# Mutating a nanobody against a Thermoprotei RNA-binding protein

The starting design is a nanobody that meets its target with all three CDR loops. The target is an RNA-binding protein from Thermoprotei, or possibly one domain of it. All structures and outcomes here are computed, and none has been measured.

Target: MRIHQEEGIQTQRCGETSKEKITEKIHGRADVNIGKKGVTQEVVDEIKKRLEKEGLLKIKINKNIYVQEGISIDEFARILAQKTDSEVIDIRGRTIIIAKRK

Starting nanobody: QVQLVESGGGLVQAGGSLRLSCAASRRIDSFYAMAWFRQAPGKEREFVAKIVMSSDTTTYGDSVKGRFTISRDKGKNTVYLQMDSLKPEDTAVYYCAAIEEIRGPPRPEYMQYWGQGTQVTVSS

Modelled complex:
Amino acid sequence: MRIHQEEGIQTQRCGETSKEKITEKIHGRADVNIGKKGVTQEVVDEIKKRLEKEGLLKIKINKNIYVQEGISIDEFARILAQKTDSEVIDIRGRTIIIAKRK
Amino acid sequence: QVQLVESGGGLVQAGGSLRLSCAASRRIDSFYAMAWFRQAPGKEREFVAKIVMSSDTTTYGDSVKGRFTISRDKGKNTVYLQMDSLKPEDTAVYYCAAIEEIRGPPRPEYMQYWGQGTQVTVSS
């Protein structure tokens, strides 16, 4: 297993680089913002499409969605992962990182 | 293809109780939430109660809070509305509804599936 340098060459990463990729996501911009309209089918479809291409997504959530529903961010994340057939990797504040289910 | 069927409505005296049932043709835990709404003659459909299927988190309309209780039985694939301390102003057709999307406000236009309704009449 090997980590490839950022020299513009498109390469496959092996499983050990998943930790580094997660760290990059934690510190990076959100890939998807879930706004006041909530988790519509359109949002679910977009997340599934991007997970298929990218494998790992950072999602920022408008707190009004889950606070008004009376559910925790943890429960929200679990429901979202179920709808998108993904796994929850990390939860911080109002962001979650999900990964494509293998 | 989703069918929701309400039952348990009827005529009851003020101060009395009723329990409404909503049976679903699909597993209720496949929905995000199920809810009860009601509509009195000449009025808009009003939110009554909601339950999130995965967590049993409940939300109530202000006019029924403390008097009504929403619950579910996964084994019977049914959602209930226990209505206590009934008042004449609770008279309405009560509708069961379900939604797969996570939405903020409990609005009728966000619900994806509806039952046909059951009449509740509270006499003074």

Numbering is sequential along each chain, not an antibody scheme. The binder's Y32 (CDR1) and K50 (CDR2) meet target E69, while V52, S54 and T57 (CDR2) contact target I71, E75 and G70. In CDR3, binder residues 100 to 102 lie against target V39 to Q41 and nearby helices.

Each variant is made from the baseline, the best design so far, and replaces it only if it ranks higher. Mutated residues are always the binder's.

## K50L

Q: K50 in CDR2 forms a salt bridge with target E69. Does K50L help, hinder or do neither?

A: It is predicted to hinder greatly, leaving no reliable pose. Leucine cannot pair with a carboxylate, which probably leaves E69 short of a partner.

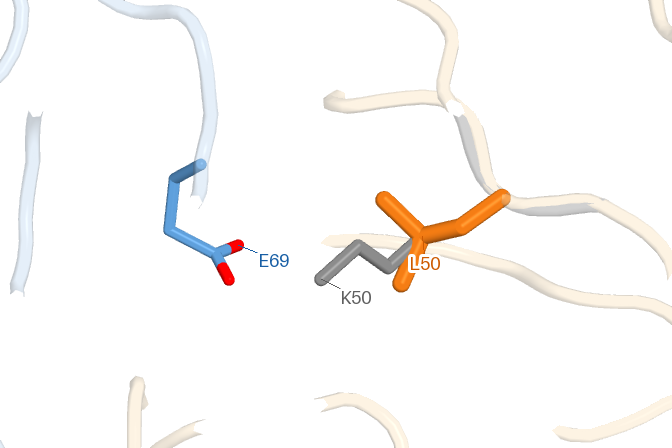
K50L near target E69, overlaid on the earlier pose, with the old side chain gray, the new one orange and target residues blue. Throughout, dashed lines are the polar contacts of just the one model drawn; the text counts only contacts that most of the models share.

## I102Y

Q: I102 in CDR3 rests against target V39, I65, F76 and I79, with a backbone-to-backbone hydrogen bond to V39. Would I102Y bind better or worse?

A: Far worse, by prediction, and its placement is uncertain. Tyrosine may be too bulky for this hydrophobic pocket.

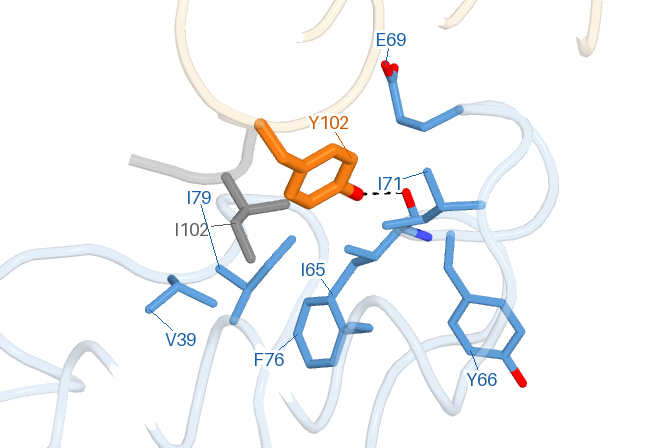
I102Y among target V39, I65, F76 and I79.

## S54T and R103L

Q: S54 in CDR2 hydrogen-bonds to target E75, and R103 in CDR3 grazes target K37, T40 and E69. Following S54T and R103L, how does binding compare?

A: Predicted binding is much poorer, with no dependable pose. Threonine adds a branch and leucine removes a charge, but their effects cannot be separated.

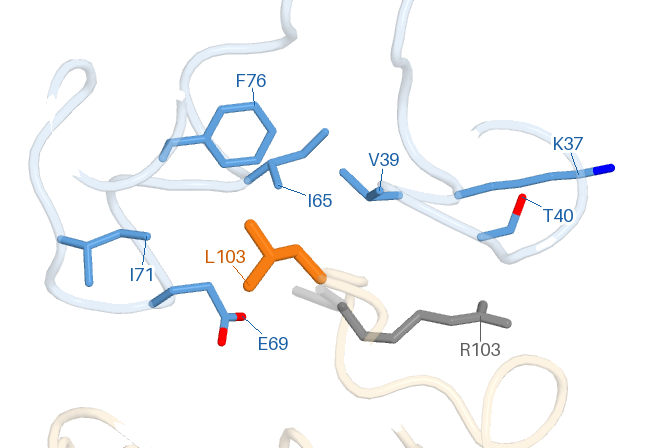
R103L near target K37, T40 and E69.

## T59I

Q: T59 in CDR2 has no stable target contact. Is T59I worse at binding than the baseline?

A: No, it is predicted to be equivalent, so T59 stays. Isoleucine only brushes target Q68 and E69, while binder V52 and T57 gain packing on E69. The position seems peripheral.

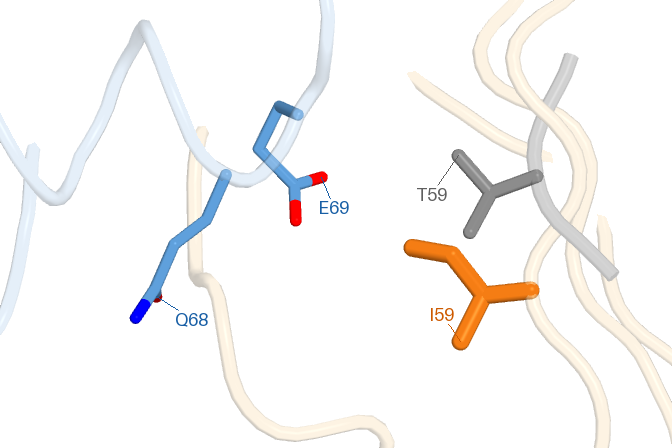
T59I beside target Q68 and E69.

## S55D

Q: S55 in CDR2 lightly touches target I71 and E75. What does S55D do to binding?

A: It sharply weakens predicted binding, and no trustworthy pose emerges. Repulsion between aspartate and target E75 is a likely cause.

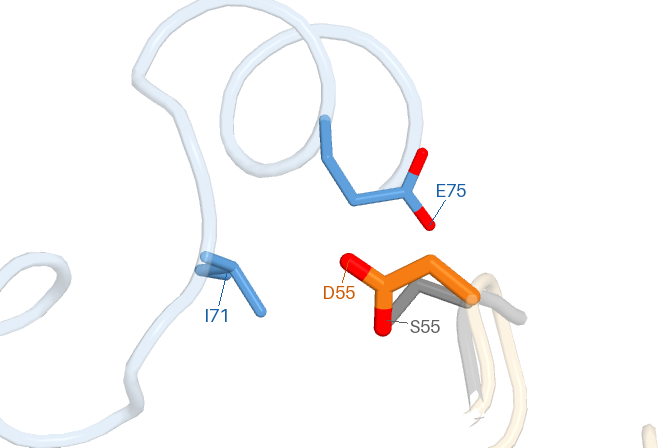
S55D near target I71 and E75, overlaid on the earlier pose.

## I102V

Q: I102 occupies the pocket of target V39, I65, F76 and I79. Does I102V lose or gain affinity?

A: It loses predicted affinity, and the pose is uncertain. Valine is one carbon smaller and may underfill the pocket, though it costs less than tyrosine.

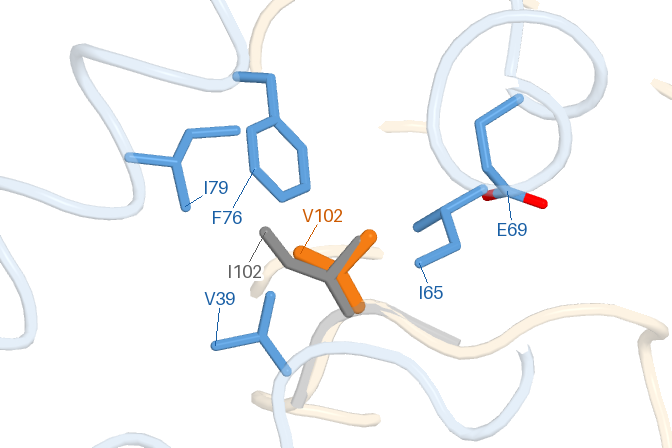
I102V among target V39, I65, F76 and I79.

## Y32F and R103G

Q: Y32 in CDR1 hydrogen-bonds to target E69 and lies against E69 and I79; R103 skims target K37, T40 and E69. What is the verdict on Y32F with R103G?

A: A large predicted hindrance, with no settled pose. Losing the tyrosine hydroxyl, the arginine side chain or both could be responsible.

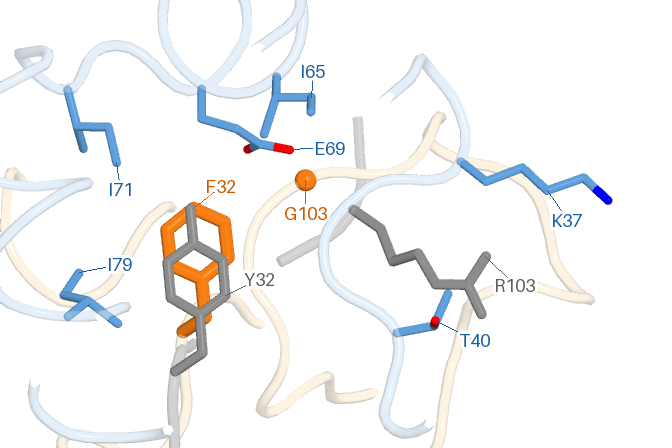
Y32F and R103G with target K37, T40, E69 and I79.

## P105K

Q: P105 in CDR3 makes glancing contact with target Q68. Would P105K bind better or worse?

A: Better, by prediction, and it becomes the baseline. Lysine has no lasting contact itself, but binder I102 now packs against target E69 and the G104 backbone hydrogen-bonds to it. Removing proline's rigid ring may let the loop settle closer.

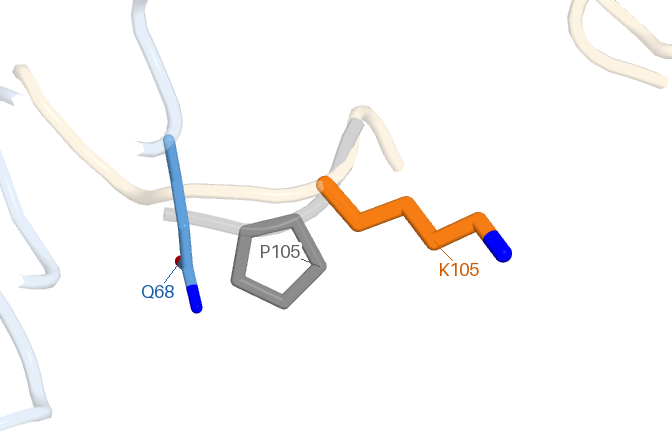
P105K beside target Q68.

## I99S

Q: I99 in CDR3 makes no consistent target contact. Following I99S, how does binding compare?

A: Predicted binding improves, and the mutation is kept. Serine also stays off the target, but binder V52 packs against target I71 and the R103 backbone gains a hydrogen bond to E69. The effect is presumably indirect, through loop shape.

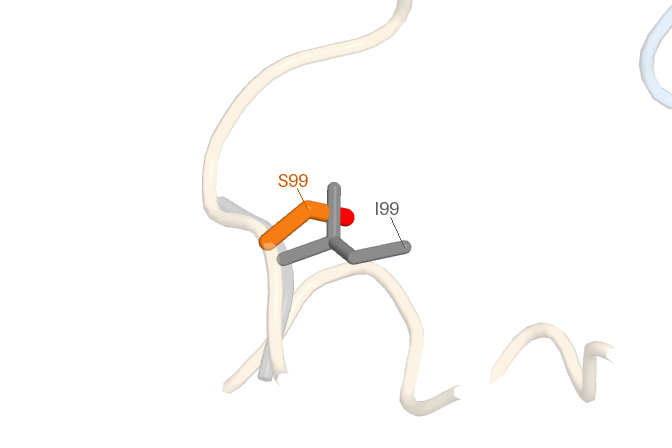
I99S, with no target residue close enough to draw.

## I102F

Q: I102 now nestles against target V39, E69, F76 and I79, keeping its backbone bond to V39. Is I102F worse at binding than the baseline?

A: Yes, it is predicted to be far worse, without a reliable pose. Phenylalanine lacks tyrosine's hydroxyl yet fares similarly, suggesting that the ring itself fits badly.

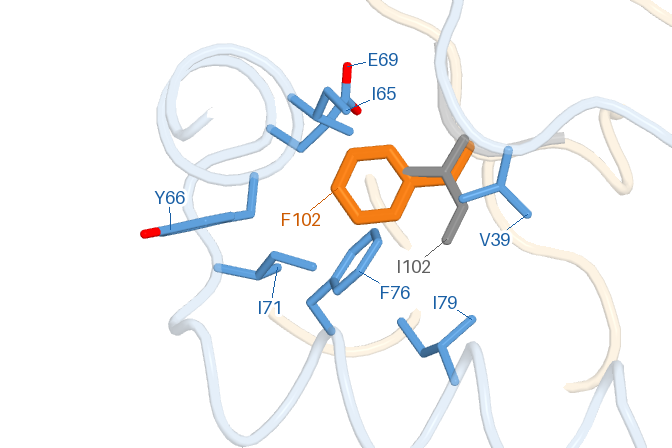
I102F among target V39, E69, F76 and I79.

## K105P

Q: In the current baseline, the K105 backbone hydrogen-bonds to target Q68. What does K105P do to binding?

A: It greatly weakens predicted binding. Proline only grazes Q68, and target E69 loses packing from binder I102 and backbone bonds from R103 and G104. Binder T57 gains a bond to the target G70 backbone, but this reversal supports the idea that proline constrains CDR3 unfavorably.

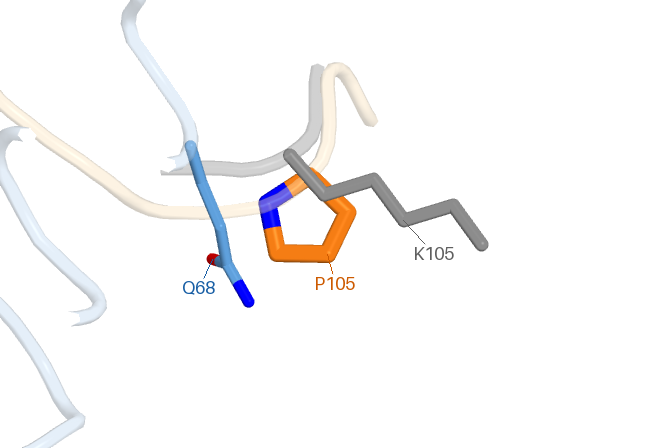
K105P beside target Q68.

## R103A

Q: R103 now hydrogen-bonds to the backbone of target K37, rests on T40 and bonds to E69 through its own backbone. Does R103A lose or gain affinity?

A: It loses much predicted affinity, and its pose is unresolved. This single mutation suggests that arginine's reach and hydrogen-bond donors matter, which may partly explain the earlier pairs.

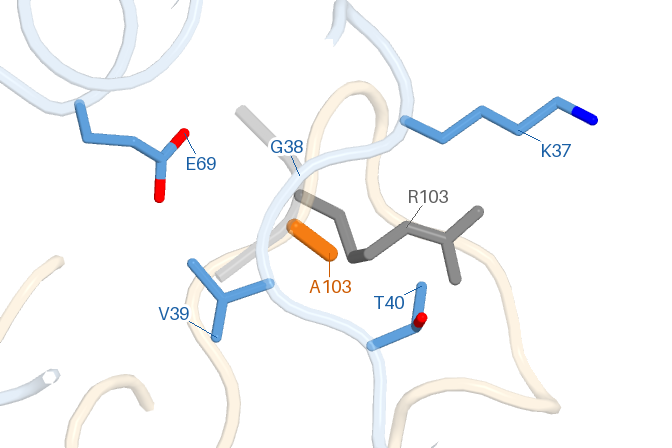
R103A near target K37, T40 and E69.

## Y32K

Q: Y32 hydrogen-bonds to target E69 and packs against E69 and I79. Does Y32K help, hinder or do neither?

A: It is predicted to hinder severely, with no dependable placement. Lysine could complement E69's charge, but probably cannot replace a ring that packs while presenting a hydroxyl.

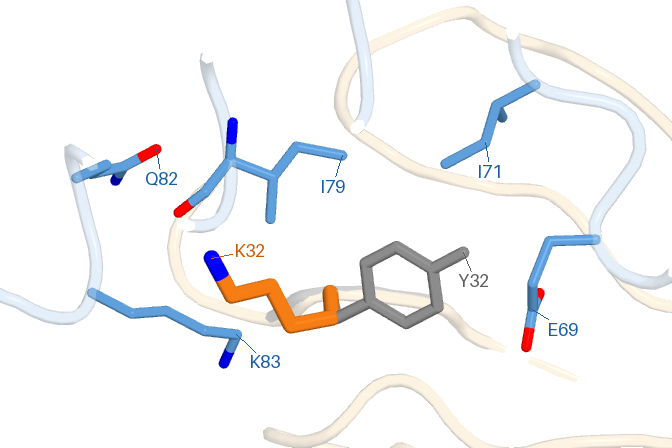
Y32K near target E69, I79 and K83, overlaid on the earlier pose.

## S55R

Q: S55 now hydrogen-bonds to target E75. Would S55R bind better or worse?

A: About the same, by prediction, so S55 stays. Arginine packs and forms a salt bridge with E75 but approaches the like-charged target R78. Binder S54 gains contact with target I79, while V52 loses I71. Gains and losses may cancel.

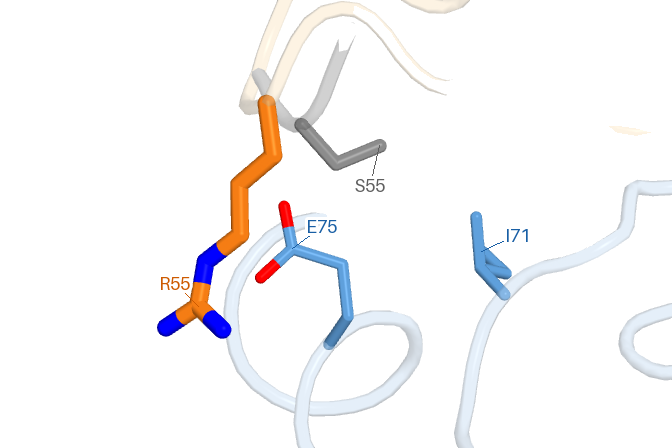
S55R near target I71 and E75.

## E101D

Q: E101 in CDR3 lies on target T40 and hydrogen-bonds to the Q41 backbone. Following E101D, how does binding compare?

A: Predicted binding is far poorer, and no clear pose remains. The charge is unchanged, so the shorter side chain probably cannot reach as glutamate does.

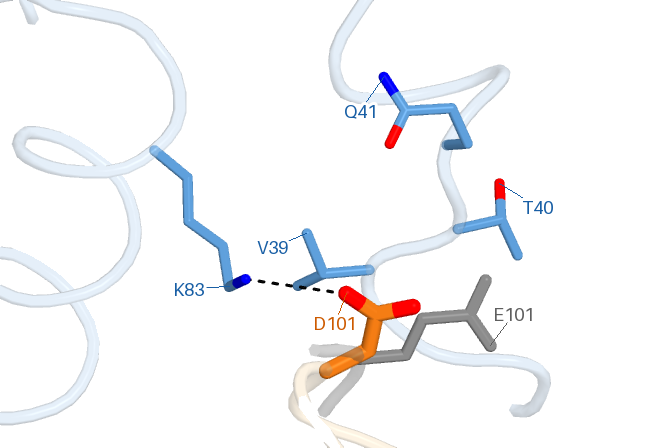
E101D near target T40 and Q41.

## M53I and T57R

Q: In CDR2, M53 has no stable target contact, while T57 sits against target G70 and I71. Is M53I with T57R worse at binding than the baseline?

A: Yes, far worse in the prediction. I53 stays off the target and R57 keeps only G70. Binder V52 loses target I71, and E69 loses I102's packing and R103's backbone bond. Arginine's bulk may shift the binder, but M53I could also contribute.

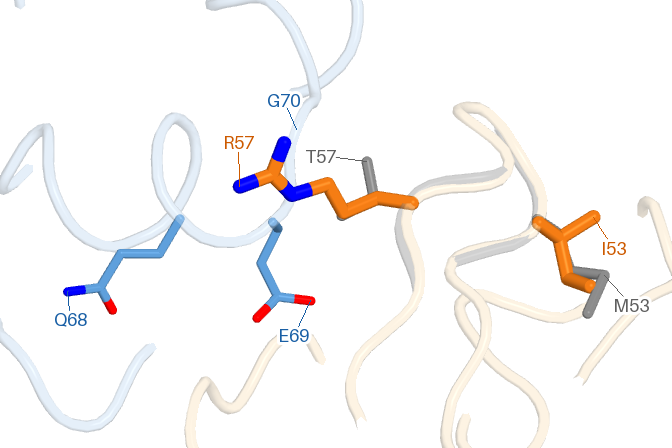
T57R and M53I near target Q68, E69 and G70, with the old binder overlaid on the new pose.

## S54H

Q: S54 hydrogen-bonds to target E75. What does S54H do to binding?

A: It weakens predicted binding. Histidine trades that bond for packing on target I79, and binder T57 gains a bond to the G70 backbone. However, V52 loses target I71, and R103 and K105 lose their backbone bonds to target E69 and Q68. The larger side chain may nudge the binder out of place.

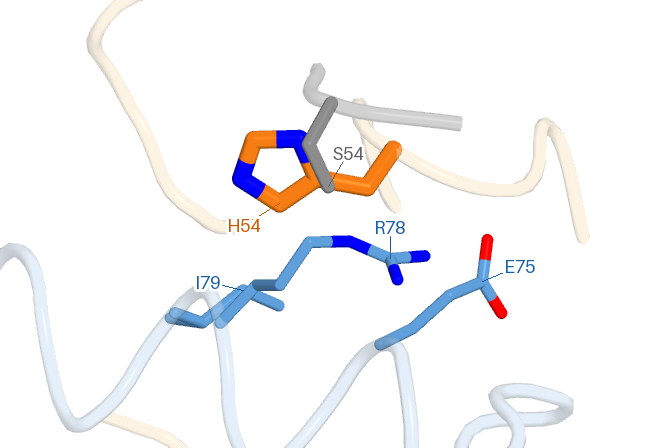
S54H near target E75, R78 and I79.

## K50Y and R103Q

Q: K50 pairs with target E69, and R103 contacts target K37, T40 and E69. Does K50Y with R103Q lose or gain affinity?

A: Predicted affinity falls steeply, with no reliable pose. Both mutations remove a positive charge at positions already sensitive to single changes, so either could suffice.

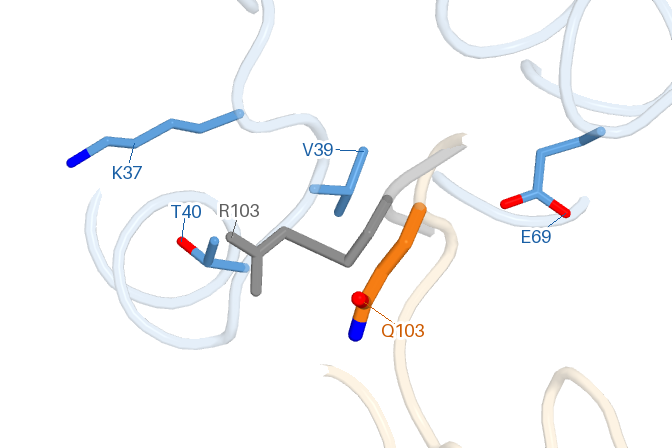
R103Q near target K37, T40 and E69, overlaid on the earlier pose.

## S55G and E100N

Q: S55 hydrogen-bonds to target E75, and the backbone of E100 in CDR3 bonds to target K83. What is the verdict on S55G with E100N?

A: A predicted help, and both are kept. N100 retains the backbone bond, while G55 has no persistent contact. Binder S54 exchanges its bond to target E75 for packing on I79, and V52 loses I71. These contacts do not explain the gain, and neither mutation can be credited alone.

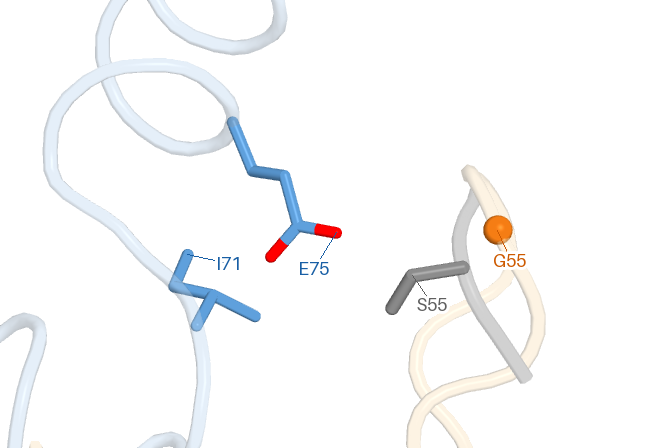
S55G near target I71 and E75.

## The final design

The best design carries S55G, I99S, E100N and P105K. It ranks far above the start, with a confidently predicted interface.

Final nanobody: QVQLVESGGGLVQAGGSLRLSCAASRRIDSFYAMAWFRQAPGKEREFVAKIVMSGDTTTYGDSVKGRFTISRDKGKNTVYLQMDSLKPEDTAVYYCAASNEIRGKPRPEYMQYWGQGTQVTVSS

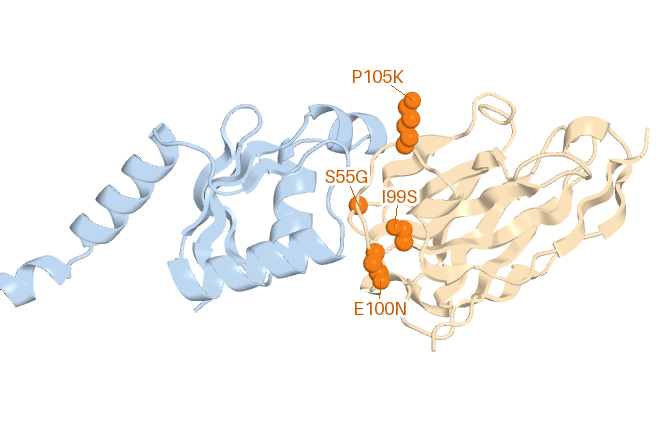
The final complex, with the target pale blue, the binder pale orange and side chains that differ from the start as orange spheres.

## What this target wants

The predictions favor surrounding target E69 with partners: a positive lysine at binder position 50, a tyrosine at 32 that also packs on target I79, and backbone hydrogen bonds from 103 and 104. They favor a non-proline residue at 105 and serine over isoleucine at 99, probably for CDR3's shape.

At binder position 102, the pocket around target V39 and F76 prefers isoleucine to both valine and aromatic rings. Its neighbors appear to need length: glutamate at 101 to reach target Q41, and arginine at 103 to reach the K37 backbone.

In CDR2, the predictions favor keeping the small S54 and T57, although 57 changed only in a pair. Position 55 tolerates serine, arginine or, alongside E100N, glycine. The models disfavor aspartate there, next to target E75, as well as stripping the positive charge from 50 or 103.